The target is pyridoxamine 5'-phosphate oxidase-related FMN-binding protein from Halobacteria.

Target sequence: MVETAREKIQLSDSERDAFLDRVSTGVLSLSTPSDEPPHSVPVSFGYNAVQTAFYFRIADLPPKRKGELDGRSVTFVTYDRDEEIGGYVSVVAQGTLEPTTGDETATEALAGFEGVTIPFVDIFGDRPADVSFSFYRLVPETLTGRKEVVAEL

Starting minibinder sequence: SLLEKILKPVAKIFLKGADFTSKVEKIEGGILAIVHASLKDDPSKKFIAKIYIRLIDGRINVEVFTYDKDGNYRQKLQMPLKA

Predicted complex (target, then binder):
């Protein structure tokens, strides 16, 4: 009798990059003081595999506009079901947010966006006036992908 | 100009999924593209975008302001400059 189970194993770089190319949303968790929970927000994102960089469109909503997303420690998580393996795939990235126009030229920043899917701006409906978004980049200090696989026990 | 050459890839990024026409004006420090757009999937949904591309301290700064068809401000997208 053969028993089976699901295990999580680390993605190769190519598997990770392929996964990140097909998904467009995740959760960005912003560091907070130790007596507060992290501030977690759902975000759309783009991924540039050449730069190994994530790009986020983050709302600048009053009064929770914190002046300092630049330099903020963060964890980014995205996950989805992968039909080819019949299980879930996840990626966790950790590092420090920075402006997309940091020390590079705008040409380099625009090249970073060419491989990135940025969600179309939805301006129709009952959204408040004054909605503002800023773009930020994460070049992760740690980047780990995992997939569920079926294994014999 | 260099800033005008940047406009097309900027529009490709920020106006994905829309048909549009634009008028480009020179402004202090850069250019402004005034864009009239409609969604490809629903051409009755129209909007106006103003794309500012400026040279600030040797860096190209991009800001996109979006308005409904009546001119009411709805959204700003930007690449923040590092302090």
């Amino acid at each position: 009798m053969v028993e089976t189970a699901r295990e999580k194993i680390q993605l190769s770089d190519s598997e990770r990059d392929a996964f990140l190319d097909r998904v467009s949303t995740g959760v960005l968790s912003l560091s907070t003081p130790s007596d507060e929970p992290p501030h977690s927000v759902p975000v759309s994102f783009g991924y540039n595999a050449v730069q190994t960089a994530f790009y986020f469109r983050i709302a600048d909503l009053p009064p929770k506009r914190k002046g300092e997303l630049d330099g903020r420690s963060v964890t980014f998580v995205t996950y989805d079901r992968d039909e080819e393996i019949g299980g879930y795939v996840s990626v966790v990235a950790q590092g420090t947010l920075e402006p997309t126009t940091g020390d590079e030229t705008a040409t380099e920043a625009l090249a970073g966006f060419e491989g990135v899917t940025i969600p179309f701006v939805d301006i129709f409906g009952d959204r408040p006036a004054d909605v503002s978004f800023s773009f930020y980049r994460l070049v992760p200090e740690t980047l780990t992908g995992r997939k569920e696989v079926v294994a014999e026990l | 100009s260099l800033l005008e050459k940047i406009l097309k890839p900027v529009a490709k990024i920020f106006l994905k999924g829309a048909d549009f026409t634009s008028k480009v004006e020179k402004i202090e420090g850069g250019i402004l593209a005034i864009v009239h757009a409609s969604l490809k999937d629903d051409p009755s949904k129209k909007f106006i975008a103003k794309i500012y591309i400026r040279l600030i301290d040797g860096r190209i700064n991009v800001e996109v302001f979006t308005y409904d068809k009546d001119g009411n401000y709805r959204q700003k997208l930007q690449m923040p400059l590092k302090a």

All structures and binding effects here are model predictions, so experiments might show something different.

## Variant 1: L2Y

Q: What does L2Y, near the start of the binder's helix, do to the starting design?

A: Predicted affinity is about the same. L2 has no steady contact with the target, and the larger tyrosine only grazes target T105, A106 and T107. Binder K12 also gains contact with target E114, to no evident benefit. The starting sequence remains the working design.

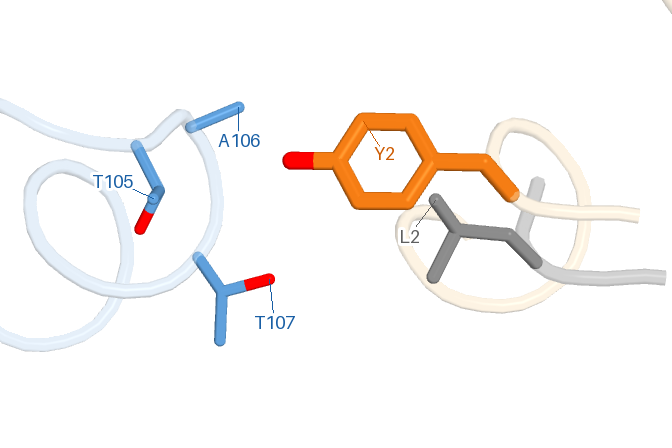
L2Y, with the old side chain in gray, the new one in orange, and target T105, A106 and T107 in blue. Each close-up shows one of several predicted models, with close polar atoms joined by dashes; the text goes by what most predictions agree on, which may be fewer bonds.

## Variant 2: V10M

Q: How does V10M, further along the helix, fare?

A: It leaves predicted affinity essentially unchanged. Valine rests against target L110, whereas methionine, although longer, only brushes it. The working design keeps V10.

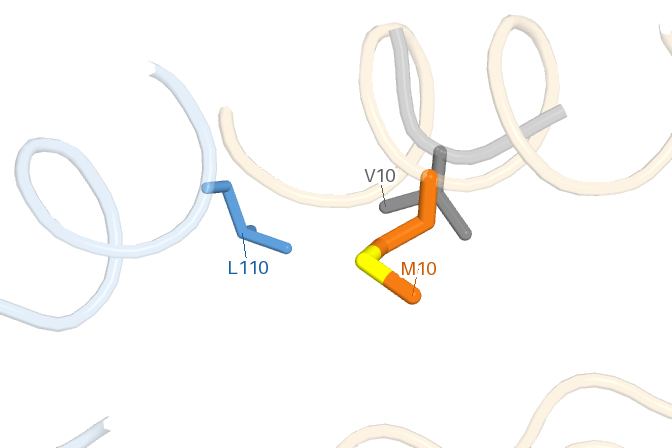
V10M beside target L110.

## Variant 3: I6Y/F14T

Q: What happens with the paired helix replacements I6Y/F14T?

A: Predicted affinity is lower, and neither is kept. In the working design, I6 lies against target L110, while F14 has no steady target contact. The variant cannot be placed reliably on the target, so its contacts are unknown. Either the added bulk at position 6 or the lost ring at position 14 could be responsible.

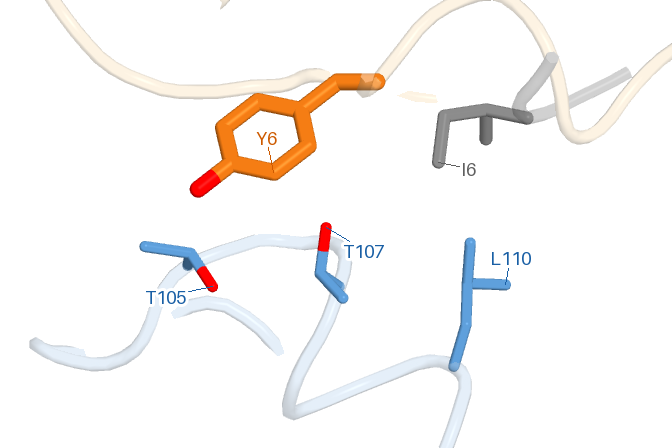
I6Y with target T105, T107 and L110, the variant overlaid on the earlier design's pose.

## Variant 4: Q78L

Q: Does Q78L, in the binder's fifth strand, make a difference?

A: Predicted affinity hardly moves, so Q78 stays. Both residues hydrogen-bond through their backbone to the backbone of target F133, a pairing that needs no particular side chain. New contacts of binder K12 with target E114 and binder R59 with target T101 bring no net gain.

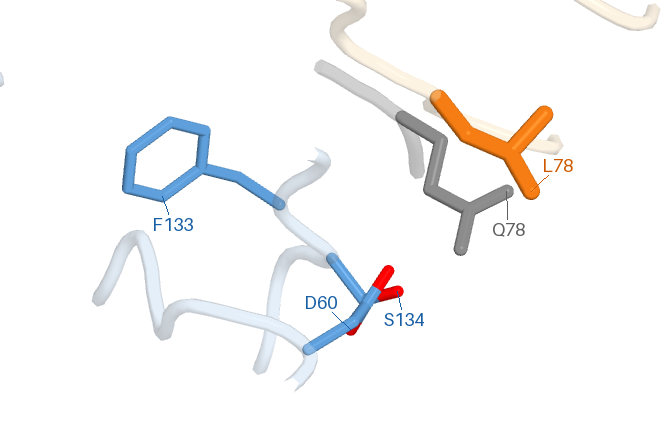
Q78L with target D60, F133 and S134.

## Variant 5: I60Q

Q: What comes of I60Q, a polar replacement in the fourth strand?

A: The variant has similar predicted affinity and is not adopted. The faint contact of I60 with target A106 disappears. Elsewhere, binder I6 leaves target L110 and binder P80 meets target P99, changes that may offset each other.

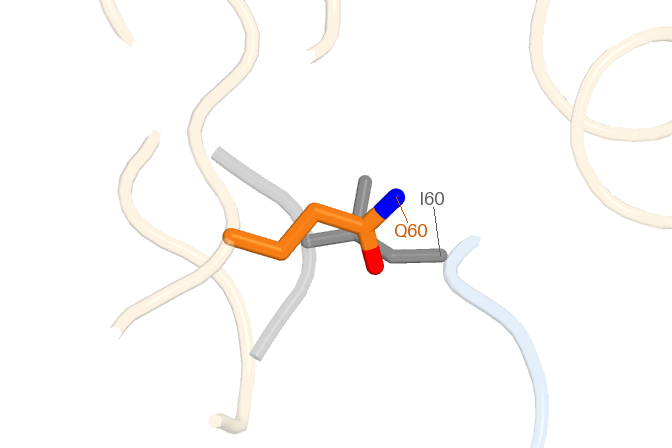
I60Q, with the old binder overlaid on the new pose and no target residue near enough to draw.

## Variant 6: L77Y

Q: What is the effect of L77Y in the fifth strand?

A: Predicted affinity is much higher, and this becomes the working design. Leucine sits against target F133 and F135. Tyrosine keeps those contacts and also reaches target R57 and I118. Its ring and polar hydroxyl plausibly suit a site where aromatic residues adjoin a charged one.

Binder K16 and R74 also gain hydrogen bonds to the backbone of target E114 and D122, respectively. Binder R59 meets target T101, while binder Q75 loses contact with target F133.

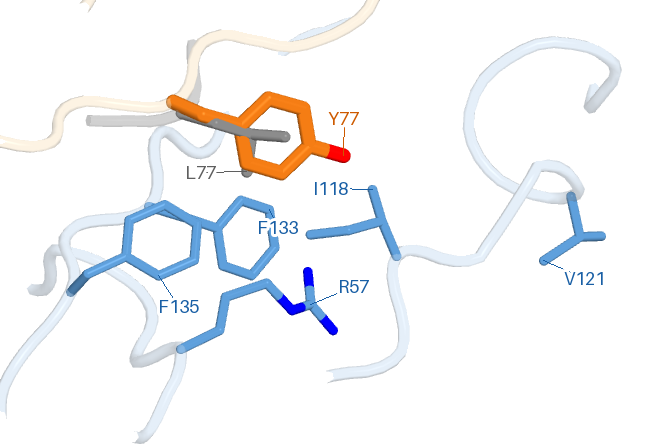
L77Y among target R57, I118, V121, F133 and F135.

## Variant 7: R59L/V62I

Q: How does the design respond to R59L/V62I, both in the fourth strand?

A: The pair gives higher predicted affinity, and both replacements enter the working design. Leucine preserves the arginine's contact with target T101 while removing a charge. V62 has no steady target contact, but isoleucine just reaches target L110. A better nonpolar fit is possible, though neither replacement is tested alone and neither can take the credit.

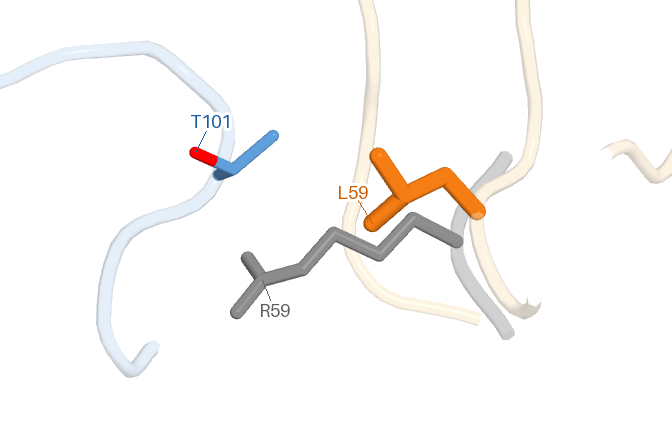
R59L beside target T101.

## Variant 8: P80I

Q: What follows from P80I in the fifth strand?

A: Predicted affinity comes out lower, so proline stays. Both residues make a backbone hydrogen bond to target T100 and lie against target T101. Nearby, binder M79 trades contact with target T100 for target L110, and binder K12 meets target E114. Proline's rigid ring may help position its neighbor, but the contacts at position 80 do not themselves explain the result.

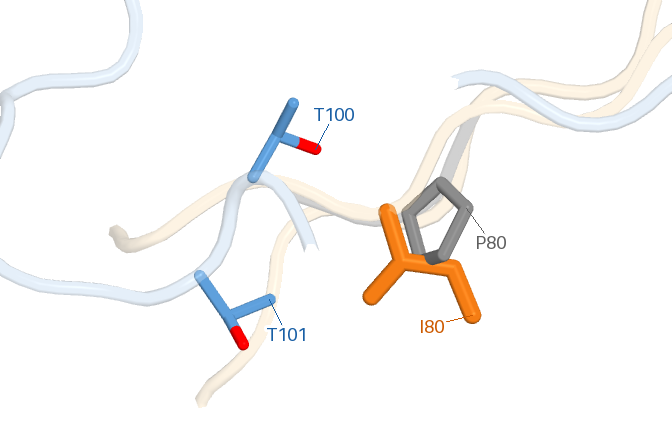
P80I with target T100 and T101.

## Variant 9: L15K

Q: What does L15K do in the loop after the helix?

A: It makes predicted affinity much lower and is discarded. L15 has only a glancing contact with target F120, and the lysine variant has no dependable modelled placement. So light a contact hardly explains the loss. Leucine may instead support the binder's own fold in a way that a charged side chain cannot.

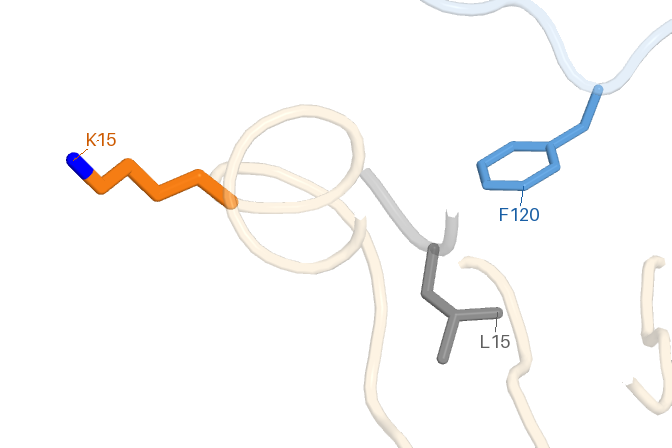
L15K near target F120, the variant overlaid on the earlier design's pose.

## Variant 10: R74I/Q78S

Q: Where does R74I/Q78S, in the fifth strand, leave the design?

A: Predicted affinity is roughly level, and the working design stands. Isoleucine keeps the contact of R74 with target I123 but gives up its hydrogen bonds to the backbone of target I123, G125 and R127. Serine keeps the backbone pairing of Q78 with target F133 but loses hydrogen bonds to target D60 and S134.

Binder K16 also loses its bond to target E114, and binder L39 and F47 part from target F120. The lost hydrogen bonds may be worth little overall, as is common where water can replace them.

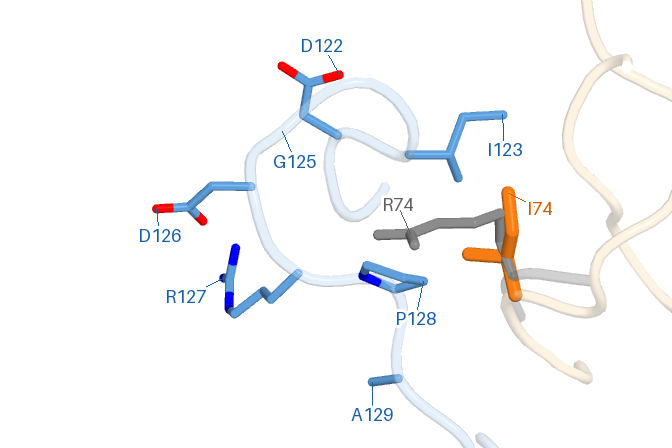
R74I beside the target stretch from D122 to A129, including I123, G125 and R127.

## Variant 11: R74Y

Q: What about an aromatic side chain at that position, R74Y?

A: There is no clear change in predicted affinity, and R74 is retained. Tyrosine lies against target D122, I123 and A129, hydrogen-bonds to the backbone of target D122 and R127, and pairs its own backbone with that of target D130. Meanwhile, binder T66 loses target I123 and binder Q75 loses target D122. Arginine, isoleucine and tyrosine all contact target I123, which may be enough here.

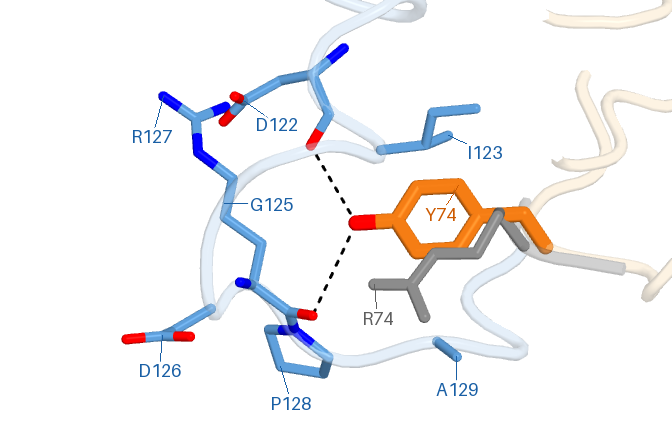
R74Y with target D122, I123 and G125 through A129.

## Variant 12: F14R

Q: How does F14R, at the end of the helix, turn out?

A: Predicted affinity is far lower, so F14 stays. In the current working design, its ring meets target F135. With arginine, the binder's position on the target is uncertain. A likely reading is that a charge fits poorly in this nonpolar spot, and the earlier variant containing F14T is also consistent with a need for the ring.

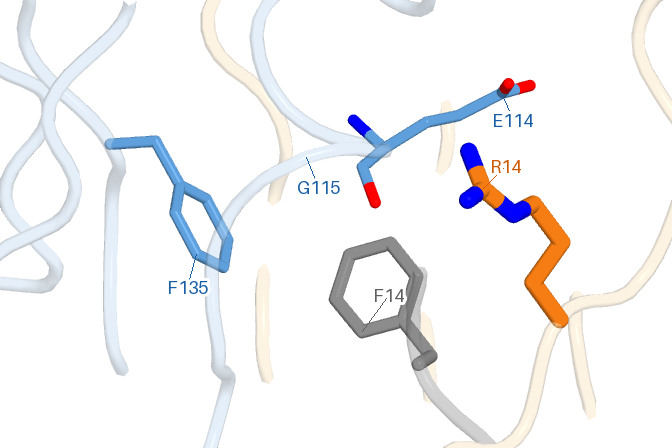
F14R with target E114, G115 and F135, the variant overlaid on the earlier design's pose.

## Variant 13: M79F

Q: What happens when M79F puts a ring in the fifth strand?

A: The result is much lower predicted affinity, and methionine is kept. M79 fits against target T100, F113 and F135, whereas phenylalanine retains only the aromatic partners. Binder P80 loses its hydrogen bond to target T100, binder L59 leaves target T101, and binder K16 loses its bond to target E114.

A new backbone pairing between binder Q78 and target F135 does not compensate. The rigid ring probably shifts the strand where flexible methionine can adapt.

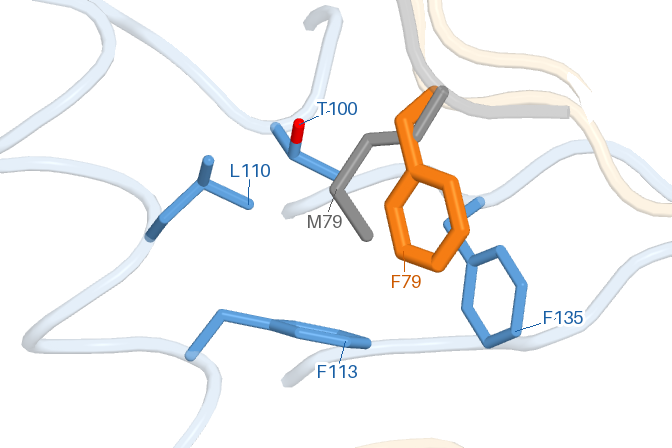
M79F among target T100, L110, F113 and F135.

## Variant 14: Y77D

Q: What does Y77D, exchanging a ring for a short acidic side chain, bring?

A: Predicted affinity is higher, and D77 joins the working design. Tyrosine lies against target R57, F133 and F135. Aspartate still touches both phenylalanines and forms a salt bridge with the arginine. Both tyrosine and aspartate reach target R57 while the original leucine does not, which suggests that engaging it matters more than size.

Binder Q75 also exchanges contact with target D122 for a hydrogen bond to target R127. The gain comes despite the positive charge of binder R74 now lying close to that same target arginine.

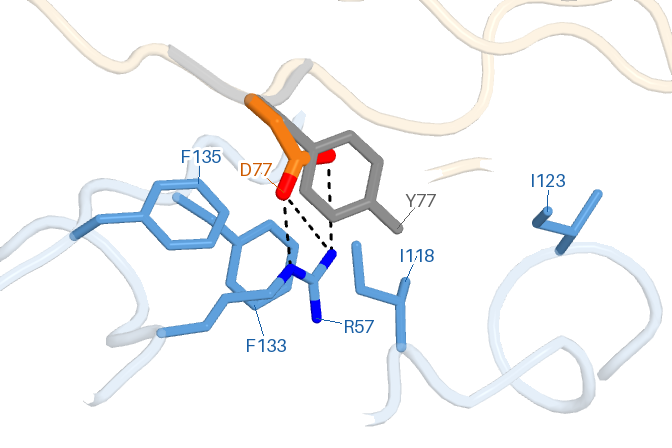
Y77D with target R57, I118, I123, F133 and F135.

## Variant 15: Y67L

Q: How does Y67L in the fourth strand compare?

A: Its predicted affinity is much lower, and it is set aside. Y67 only skims target I123, and no trustworthy arrangement of the complex emerges with leucine. The contacts leave the size of the loss unexplained, although tyrosine may help hold the binder in shape.

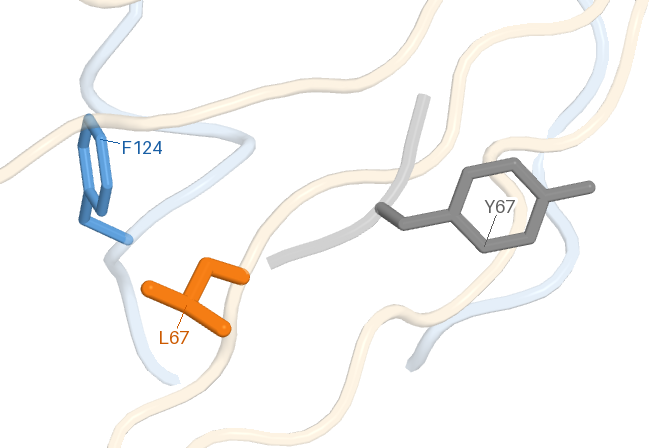
Y67L near target F124, the variant overlaid on the earlier design's pose.

## Variant 16: K82H

Q: What is the result of K82H, near the binder's C-terminus?

A: Histidine gives lower predicted affinity, so lysine remains. K82 lightly touches target T100 through E104 and A106, while H82 makes a backbone-to-backbone hydrogen bond with target A106. Losing a positive charge near the acidic target residues D103 and E104 may cost more than that bond returns.

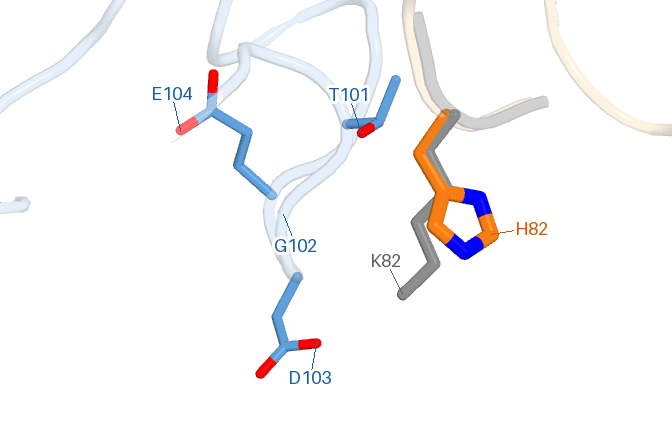
K82H beside target T101, G102, D103 and E104.

## Variant 17: I13R

Q: What does I13R in the helix change?

A: Predicted affinity is lower, and the working design keeps I13. Isoleucine nestles against target L110, F113 and E114. Arginine keeps the latter two, reaches target I118 and hydrogen-bonds to the backbone of target F113 and V116. However, it loses target L110, and binder K16 loses its bond to target E114. The new polar contacts apparently do not repay the lost nonpolar fit.

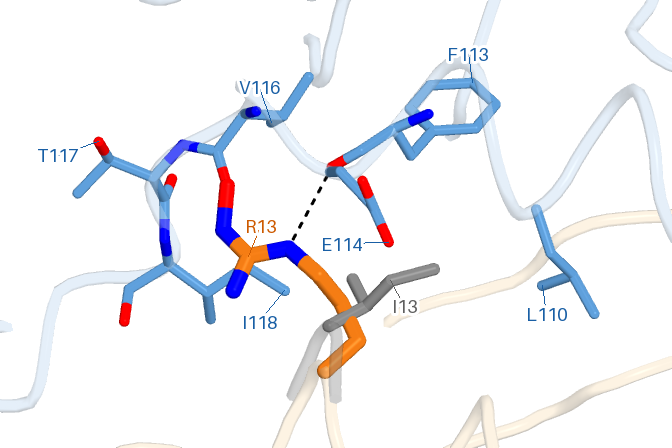
I13R with target L110, F113, E114, V116, T117 and I118.

## The best design

The best design overall carries R59L/V62I/L77D relative to the start, and its predicted affinity is much higher.

Final sequence: SLLEKILKPVAKIFLKGADFTSKVEKIEGGILAIVHASLKDDPSKKFIAKIYIRLIDGLINIEVFTYDKDGNYRQKDQMPLKA

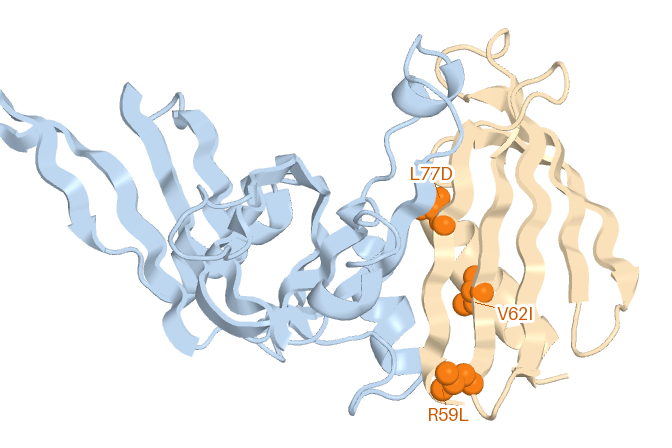
The whole final complex, with the target in pale blue, the binder in pale orange, and side chains that differ from the start as orange spheres.

## What this target wants from a binder

The predictions favor a binder strand that pairs with the target's backbone, here through binder R74, K76 and Q78 against target D130, V131 and F133. The clearest side-chain preference is at binder position 77, which does best when it touches target F133 and F135 while engaging target R57. Aspartate leads, followed by tyrosine and then leucine. Further along, the predictions favor flexible M79, rigid P80 and positively charged K82 beside the target loop from T100 to E104.

Nonpolar side chains carry much of the remaining modelled interface. Binder I6 and I13 cover target L110, binder F14 meets target I118 and F135, and binder L39 and F47 cover target F120 and F124, although those last two binder positions are never varied. Binder L59 and I62 are favored as a pair.

Binder positions 2, 10, 60, 74 and 78 tolerate the replacements tried, without predicted gain. The predictions argue against positive charges at binder positions 13 to 15, phenylalanine at 79 and leucine at 67. They also caution against treating light contacts as expendable, since replacing binder L15 or Y67 gives much lower predicted affinity.